# A minibinder against a TonB-like protein from Flavobacterium

The starting design was a 66-residue minibinder, a short strand followed by three helices, set against a TonB-like protein from Flavobacterium.

Target sequence: MKKILLFLSLFLVQYAYTQTSESVKTENTKDVELLPSPENTSKVYNMGLVDTTPEYPGGMSEFYKFVSKNYRVPNVDKLKGKVIVSFIVDKDGSVYDVKVLRDVGFGTGNEAIRVFKLMPKWKPAIQNDKPVRCKYLLPISISTE

Starting binder sequence: SKRELYLYENLEDFFEEAFREFKELRESGEGDEEEWIRELEFFREVYEQYFGDGSWEEFLRRFLAQ

A model of the two together, with the target as the first chain:
Amino acid sequence: MKKILLFLSLFLVQYAYTQTSESVKTENTKDVELLPSPENTSKVYNMGLVDTTPEYPGGMSEFYKFVSKNYRVPNVDKLKGKVIVSFIVDKDGSVYDVKVLRDVGFGTGNEAIRVFKLMPKWKPAIQNDKPVRCKYLLPISISTE
Amino acid sequence: SKRELYLYENLEDFFEEAFREFKELRESGEGDEEEWIRELEFFREVYEQYFGDGSWEEFLRRFLAQ
């Protein structure tokens, strides 16, 4: 059991690593790297790769208040699960490309989409002292009795 | 009835909790091998989408070393 899961994880990681290494093959283009790159204007950063992650205005406490006020938890007994949502916070703080990566049914995913379309602009992610476009992952734990 | 909602402030805490719950279910004998593999693949894809390439192997190494 554990050995099979470990082998599969290692295999998948090596495959992904090989694909990443292919994109790094162009080390002979040092002169091109000294110039501003057009990719920087279209790049979407991962949360783990930025100096400062995007932030709801007023911080996490205000985000909790906003979600708690606007998110309608379904009236279903003994529902427990996690709705996983991703979205992009643009350089100007605009939120777009809202996706439900995991839904627990009963409209919980669609409700997340509705609520996130109501959000104000966020504080954008910062990388090297500049605002950058960043993908944000938000798991929402839902529990009813 | 009580209806509650929780937001994870620290995303690493979410993945550690979720993977611990997954491990406990697997050890209890519930579910099957295909479900475990699919769930593991889902966690890897989501984790690396936000923490970068190669980060999932590092996470697993830390988690399994316990």
């Amino acid at each position: 059991m554990k050995k099979i899961l470990l082998f599969l994880s290692l295999f998948l990681v090596q495959y992904a690593y090989t694909q990443t290494s292919e994109s790094v093959k162009t080390e002979n283009t040092k002169d091109v790297e000294l110039l501003p790159s057009p990719e920087n204007t279209s790049k979407v950063y991962n949360m783990g790769l930025v100096d400062t992650t995007p932030e709801y205005p007023g911080g996490m406490s205000e985000f909790y208040k906003f979600v708690s006020k606007n998110y309608r938890v379904p009236n279903v007994d003994k529902l427990k699960g996690k709705v996983i949502v991703s979205f992009i916070v643009d350089k100007d703080g605009s939120v777009y490309d809202v996706k439900v990566l995991r839904d627990v049914g009963f409209g919980t995913g669609n409700e997340a989409i509705r609520v996130f379309k109501l959000m104000p602009k966020w504080k954008p992610a910062i990388q090297n002292d500049k605002p950058v476009r960043c993908k944000y992952l938000l798991p929402i734990s839902i529990s009813t009795e | 009835s009580k209806r509650e909602l929780y937001l994870y402030e620290n995303l690493e805490d979410f993945f550690e909790e979720a993977f611990r719950e997954f491990k406990e279910l697997r050890e209890s004998g519930e579910g099957d091998e295909e479900e475990w593999i699919r769930e593991l693949e889902f966690f890897r894809e989501v984790y690396e989408q936000y923490f970068g390439d190669g980060s999932w192997e590092e996470f697993l190494r830390r988690f399994l070393a316990q």

All structures and changes in binding described here came from computation, and none was checked by experiment.

The binder's strand paired with the target's edge strand at Ser141 and Ser143, while binder Leu5 and Leu7 lay against a hydrophobic patch around target Val67 and Ile140. The first two helices covered the target's sheet, including Ile84, Leu137 and Pro139. Binder Glu21 and Glu39 formed salt bridges with target Lys82 and Arg102, respectively.

## Trial 1: Leu5→Ile + Tyr6→Arg

Both replacements fell in the binder's strand. Leu5 had packed against target Val67, Tyr71, Val73 and Ile140, and Tyr6 had rested on target Ser141 and paired with its backbone. The variant came out ahead in the prediction and became the current lead.

Ile5 kept these neighbours except Ile140, and Arg6 kept only the backbone bond. With no contact gained, the interface offered little explanation. Isoleucine's preference for strands may have helped, but the two replacements could not be judged separately.

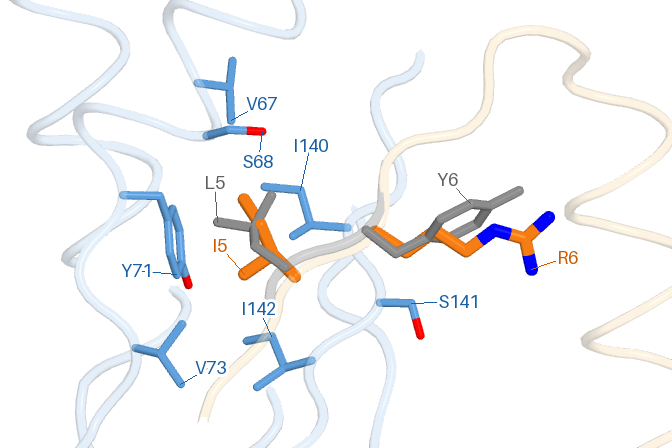
Leu5→Ile + Tyr6→Arg near target Val67, Tyr71, Val73 and Ser141, with old side chains gray, new ones orange and target residues blue. These views use one predicted model apiece and draw its polar contacts as dashes; the text follows the consensus of the predictions, so the two can differ.

## Trial 2: Glu39→Ser + Glu41→Gln

In the binder's second helix, Glu39 had formed the salt bridge with target Arg102, while Glu41 had no lasting contact. This pair was expected to reduce affinity greatly.

Neither new residue held on to the target, and the binder shifted. Losing the charge opposite Arg102 was the likeliest cause, although Gln41 may have contributed.

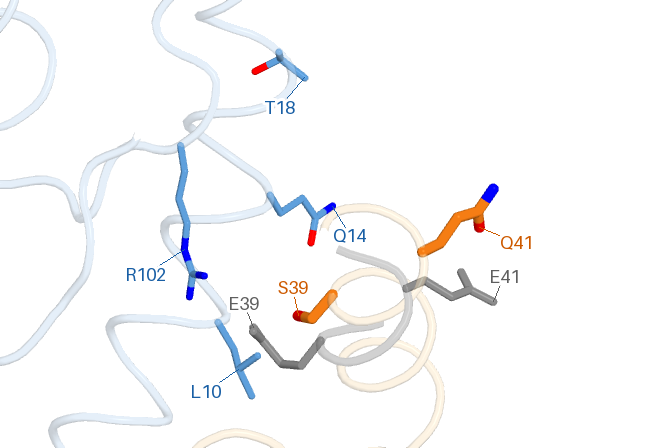
Glu39→Ser + Glu41→Gln, with target Leu10, Gln14, Thr18 and Arg102.

## Trial 3: Ile5→Ser

The strand's Ile5 had sat against target Val67, Tyr71 and Val73. Serine fell behind the current lead in the prediction.

It only grazed Tyr71, Val73 and the target's edge strand, and extra packing by neighbouring binder residues did not compensate. A small polar side chain probably left this hydrophobic patch poorly covered.

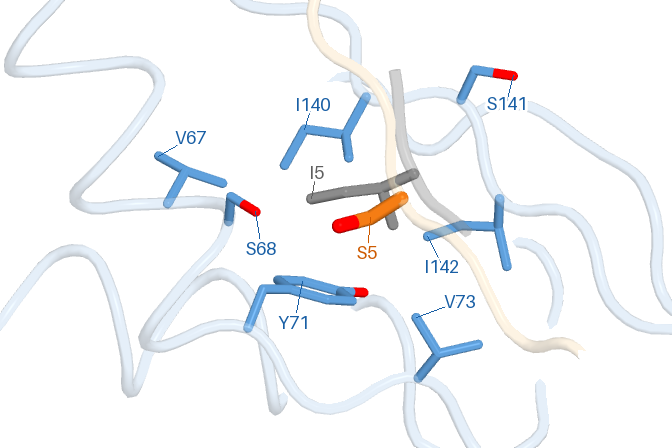
Ile5→Ser, with target Val67, Tyr71, Val73 and Ile140.

## Trial 4: Glu4→Arg

Glu4, also in the strand, had paired with target Ser143 through its backbone. Reversing its charge left predicted affinity about the same, and the replacement was not kept.

Arg4 made the same bond. Main-chain pairing can accommodate many side chains, which probably explained the tolerance.

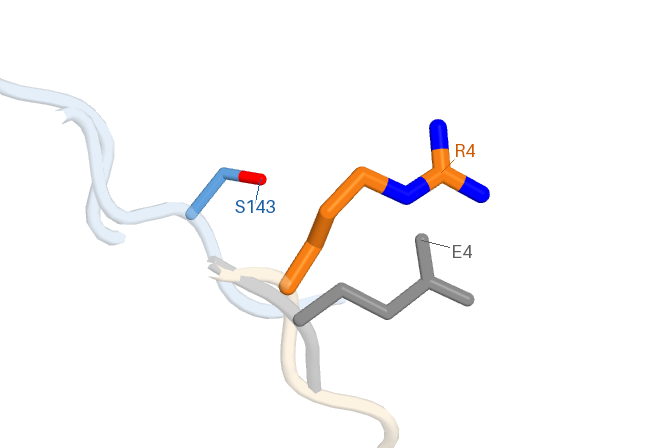
Glu4→Arg beside target Ser143.

## Trial 5: Phe42→Ala

From the second helix, Phe42 had reached target Ile84, Leu101 and Arg102. The prediction put the alanine variant far behind.

Ala42 merely brushed Arg102, and the binder moved, bringing its Phe43 and Val46 onto target Ile84. These were apparently poor substitutes for a ring that had covered both aliphatic residues and the arginine.

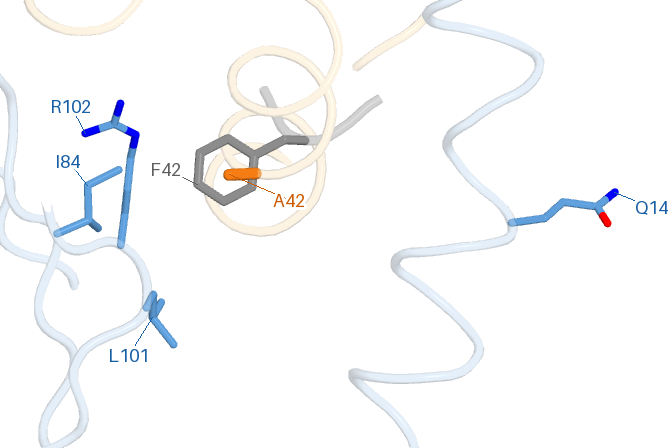
Phe42→Ala, with target Ile84, Leu101 and Arg102.

## Trial 6: Glu9→Asp + Glu48→Pro

Glu9, in the loop after the binder's strand, had no persistent contact in the current lead, and Glu48 in the second helix had only skimmed target Tyr17 and Asn46. A large loss of affinity was predicted.

Asp9 grazed target Met60, and Pro48 made no stable contact. As the binder shifted, its Phe15 left target Leu137 and its Phe42 left target Ile84. Proline lacks the amide hydrogen a helix needs, making it the main suspect, though it was not tested alone.

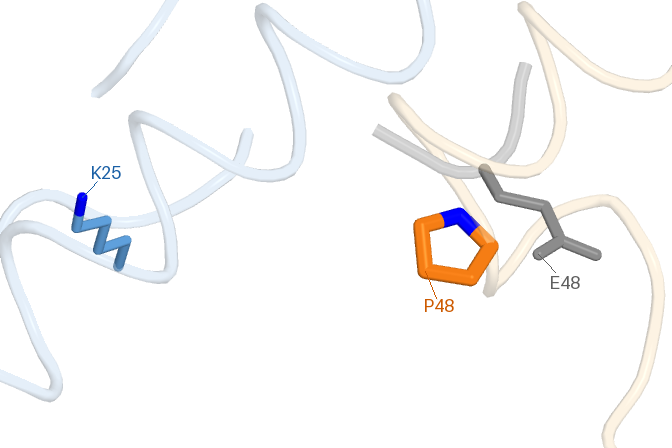
Glu48→Pro, with target Lys25.

## Trial 7: Leu11→Ala

Leu11, in the first helix, had nestled among target Met47, Leu137 and Pro139. Shortening it was expected to reduce affinity.

Ala11 no longer engaged them, and the binder settled differently. New hydrogen bonds from binder Arg3 and Tyr8 seemingly could not repay the lost hydrophobic burial.

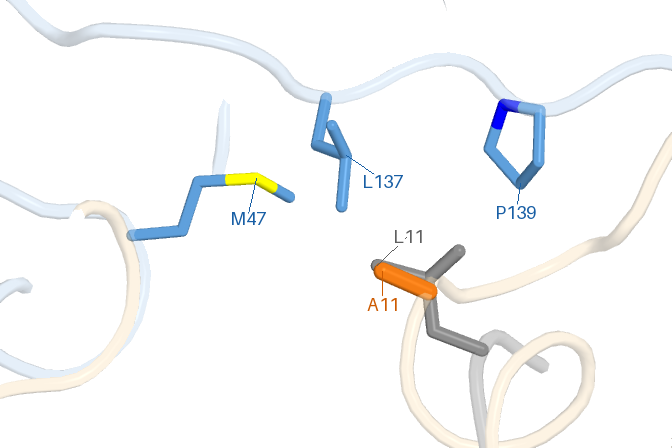
Leu11→Ala, with target Met47, Leu137 and Pro139.

## Trial 8: Ala18→Glu

Farther along that helix, Ala18 had packed against target Lys82. Glutamate came out roughly level in the prediction and was not adopted.

Glu18 added a salt bridge to Lys82, but binder Glu17 lost its packing there. Since binder Glu21 already paired with this lysine, another acid may have had little to offer.

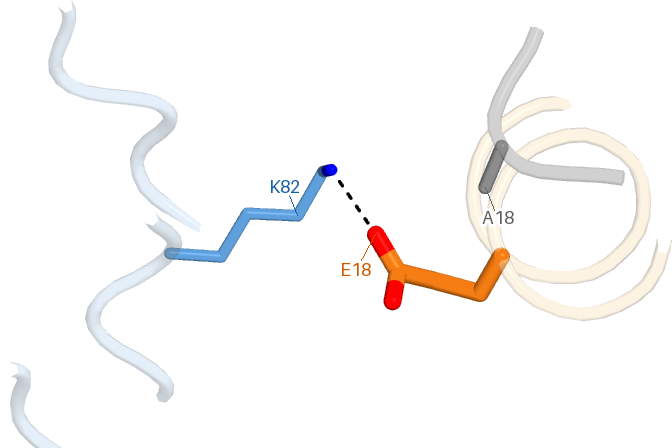
Ala18→Glu beside target Lys82.

## Trial 9: Phe43→Leu

Phe43, in the second helix, had made only glancing contact with target Arg102. With leucine, expected affinity was essentially unchanged, so the current lead stood.

Leu43 had no sustained target contact, and the binder moved. The aromatic ring itself appeared dispensable.

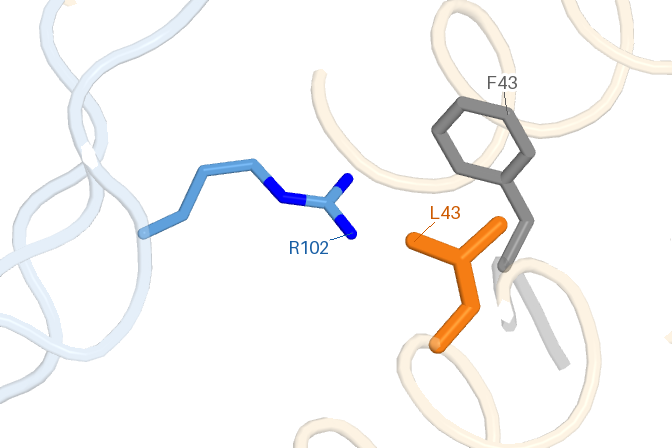
Phe43→Leu near target Arg102.

## Trial 10: Phe43→Val

The same Phe43, at the fringe of target Arg102, was next changed to valine. This variant came out far behind in the prediction.

As with leucine, the binder shifted and the new residue had no firm target contact, so contacts did not explain the difference. Valine is smaller and less comfortable in a helix, and may have supported the binder's own fold less well.

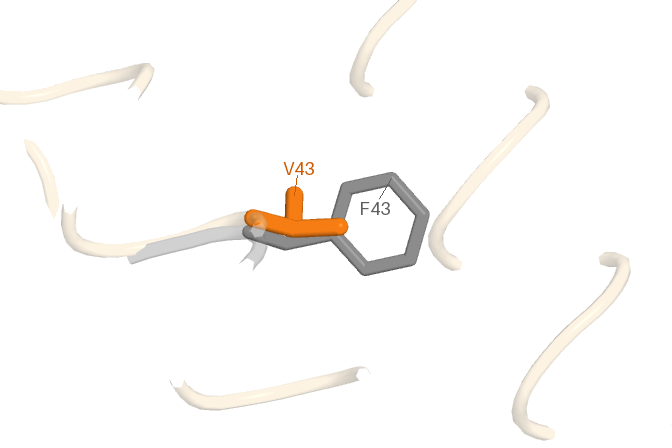
Phe43→Val, with the old binder laid onto the new pose and no target residue close enough to draw.

## Trial 11: Tyr50→Arg

Late in the second helix, Tyr50 had packed on target Met47, Lys135, Tyr136 and Leu137 and formed a backbone hydrogen bond with target Gly48. Arginine was expected to reduce affinity.

Arg50 retained only Met47 and the Gly48 bond, and the binder shifted. A positive charge probably sat poorly beside the target's hydrophobic Leu137 and basic Lys135.

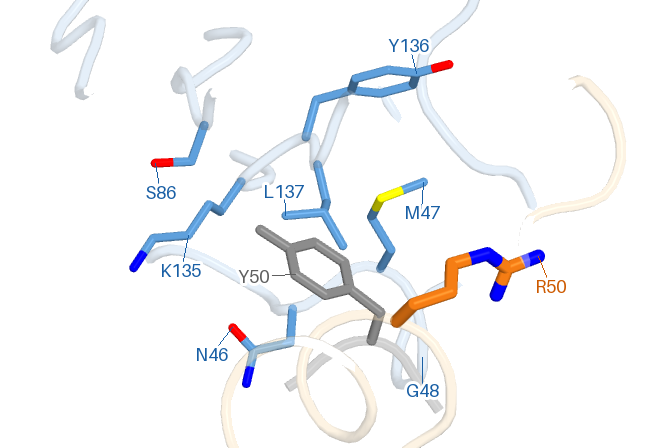
Tyr50→Arg, with target Met47, Gly48, Lys135, Tyr136 and Leu137.

## Trial 12: Leu7→Phe

Just past the strand, Leu7 had lain against target Tyr64, Val67 and Ile140. The prediction scarcely distinguished phenylalanine from leucine, and leucine stayed.

Phe7 kept Tyr64 and Val67 but gave up Ile140 as the binder moved. The patch seemed to accept a larger hydrophobic group without rewarding it.

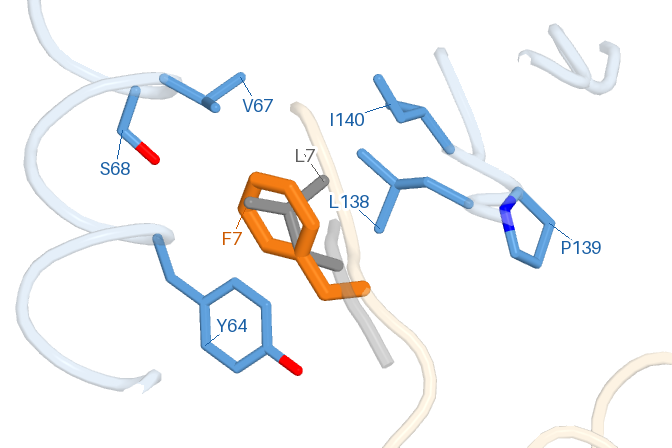
Leu7→Phe, with target Tyr64, Val67 and Ile140.

## Trial 13: Arg38→Glu

Arg38, in the second helix, had no regular partner on the target. The variant ran about even with the current lead in the prediction and was set aside.

Glu38 found no partner either, which likely made its charge unimportant. The binder shifted and its Ile5 left target Val67, suggesting that this contact was not essential.

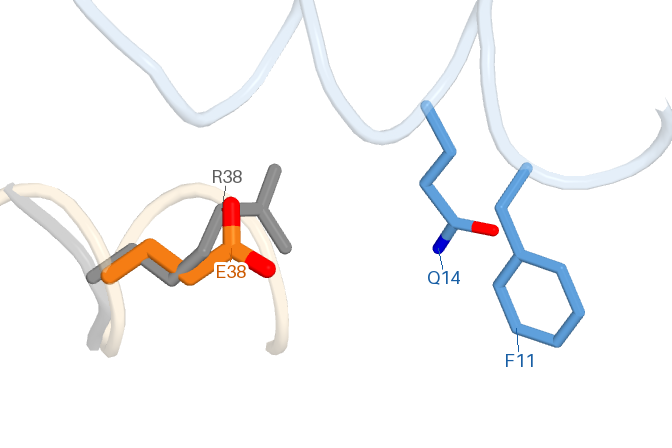
Arg38→Glu, with target Phe11 and Gln14.

## Trial 14: Glu21→Arg + Arg38→Lys

Glu21 in the first helix had formed a salt bridge with target Lys82, whereas Arg38 had been unengaged. Together the replacements were expected to reduce affinity.

Neither new side chain made a lasting contact, and in the shifted pose binder Glu17 also left Lys82. Position 38 had already tolerated a more drastic change, so the likelier cause was placing a positive charge where an acid had met the lysine.

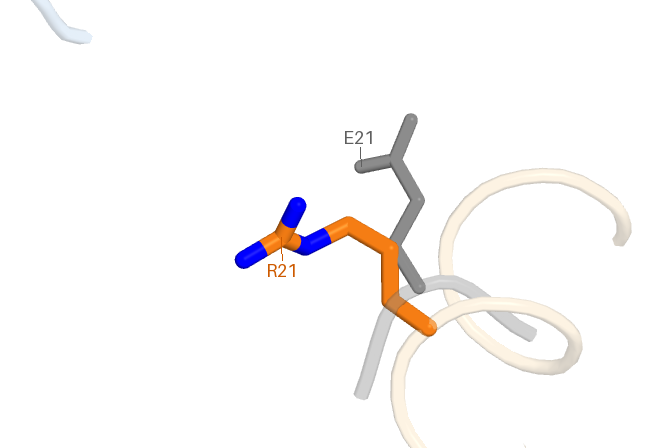
Glu21→Arg, with the old binder laid onto the new pose and no target residue near enough to show.

## Trial 15: Tyr50→Val

This trial returned to Tyr50, which had spanned target Met47, Lys135, Tyr136 and Leu137 while bonding to the backbone of target Gly48. Valine was expected to enhance affinity, and the variant became the current lead.

Val50 kept the Gly48 bond and packed on Leu137, the contact arginine had lost. Perhaps a compact nonpolar group fitted more easily than the ring, although the reduced contacts alone did not account for the gain.

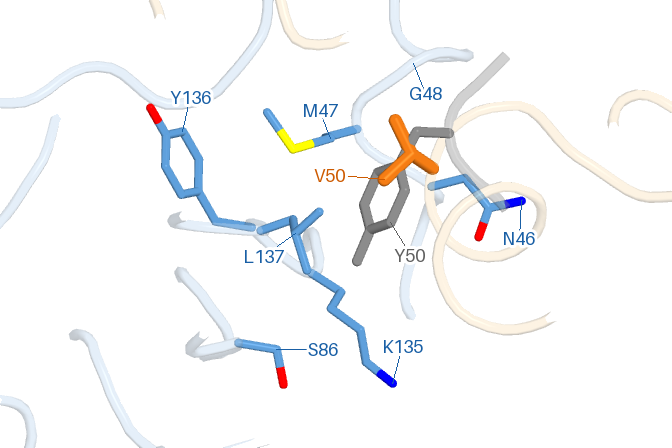
Tyr50→Val, with target Met47, Gly48, Lys135 and Leu137.

## Trial 16: Glu4→Tyr + Gln49→Met

Glu4 had offered only its backbone bond to target Ser143, and Gln49 in the second helix had lightly touched target Asn46, Met47 and Lys135. The pair came out ahead in the prediction and was carried forward.

Tyr4 preserved the strand pairing while packing against and hydrogen-bonding to target Glu145. Met49 packed on target Leu101 and Lys135 and made a backbone hydrogen bond to target Asn46. The ring at the strand's edge, the flexible nonpolar chain on the sheet, or both could have supplied the gain.

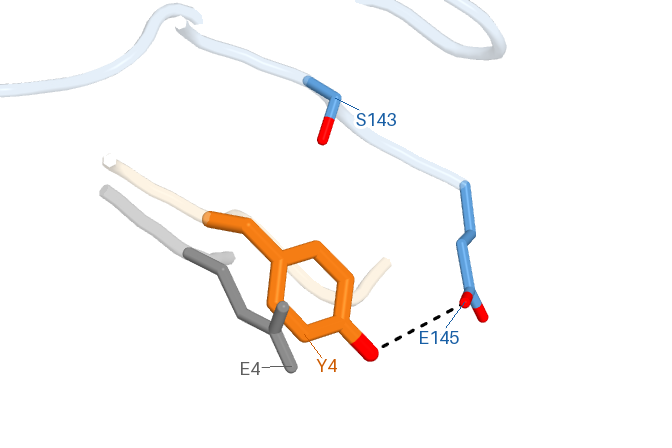
Glu4→Tyr, with target Ser143 and Glu145.

## Trial 17: Lys2→Pro + Ala18→Met

Lys2, just before the binder's strand, had paired with the backbone of target Glu145, and Ala18 had rested on target Lys82. In the prediction this combination finished behind the current lead.

Pro2 lost the backbone bond and binder Tyr4 lost its packing on Glu145, although binder Ser1 picked up contacts there. Met18 left Lys82 and only brushed target Arg102. Proline may have frayed the strand pairing, but methionine could also have been responsible.

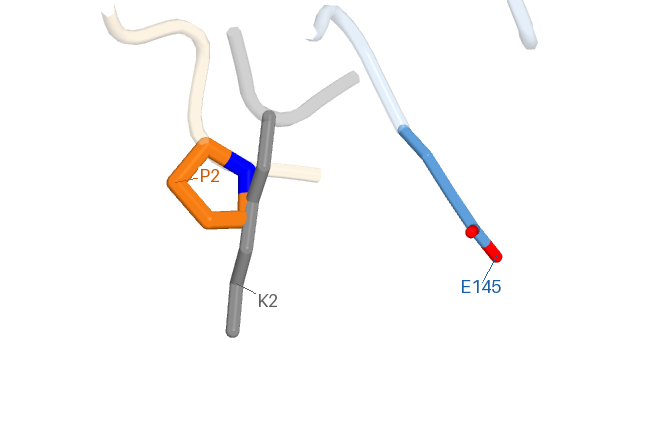
Lys2→Pro beside target Glu145.

## The resulting design

The best design came from trial 16 and carried Glu4→Tyr + Leu5→Ile + Tyr6→Arg + Gln49→Met + Tyr50→Val. It came out far ahead of the start in the prediction, with a confidently modelled interface.

Final binder sequence: SKRYIRLYENLEDFFEEAFREFKELRESGEGDEEEWIRELEFFREVYEMVFGDGSWEEFLRRFLAQ

In this model binder Val50 also touched target Met47. Binder Leu60 and Leu64 met the target's N-terminal helix, a contact no replacement tested directly.

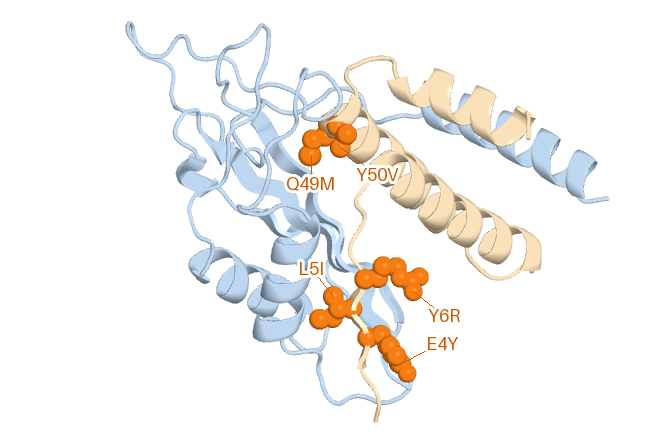
The whole final complex, with the target pale blue, the binder pale orange and side chains that differ from the start as orange spheres.

## What this target wants from a binder

The predictions favored a strand paired with target Ser141, Ser143 and Glu145, with hydrophobic residues at binder positions 5 and 7 covering the patch around target Tyr64, Val67, Tyr71 and Val73. On the sheet, they favored binder Leu11 against target Met47, Leu137 and Pro139, binder Phe42 against target Ile84, Leu101 and Arg102, and a compact nonpolar residue at binder position 50. Binder Tyr4 and Met49 were favored as a pair. Acids at binder positions 21 and 39 appeared worth keeping opposite target Lys82 and Arg102, though neither was changed alone.

The predictions disfavored small side chains at binder positions 5, 11 and 42, arginine at 50, and valine at 43, where leucine was tolerated. Variants with proline at 2 or 48 also fell behind, each alongside another replacement. Reversing the charge at 4 or 38, or adding an acid at 18, brought no predicted benefit.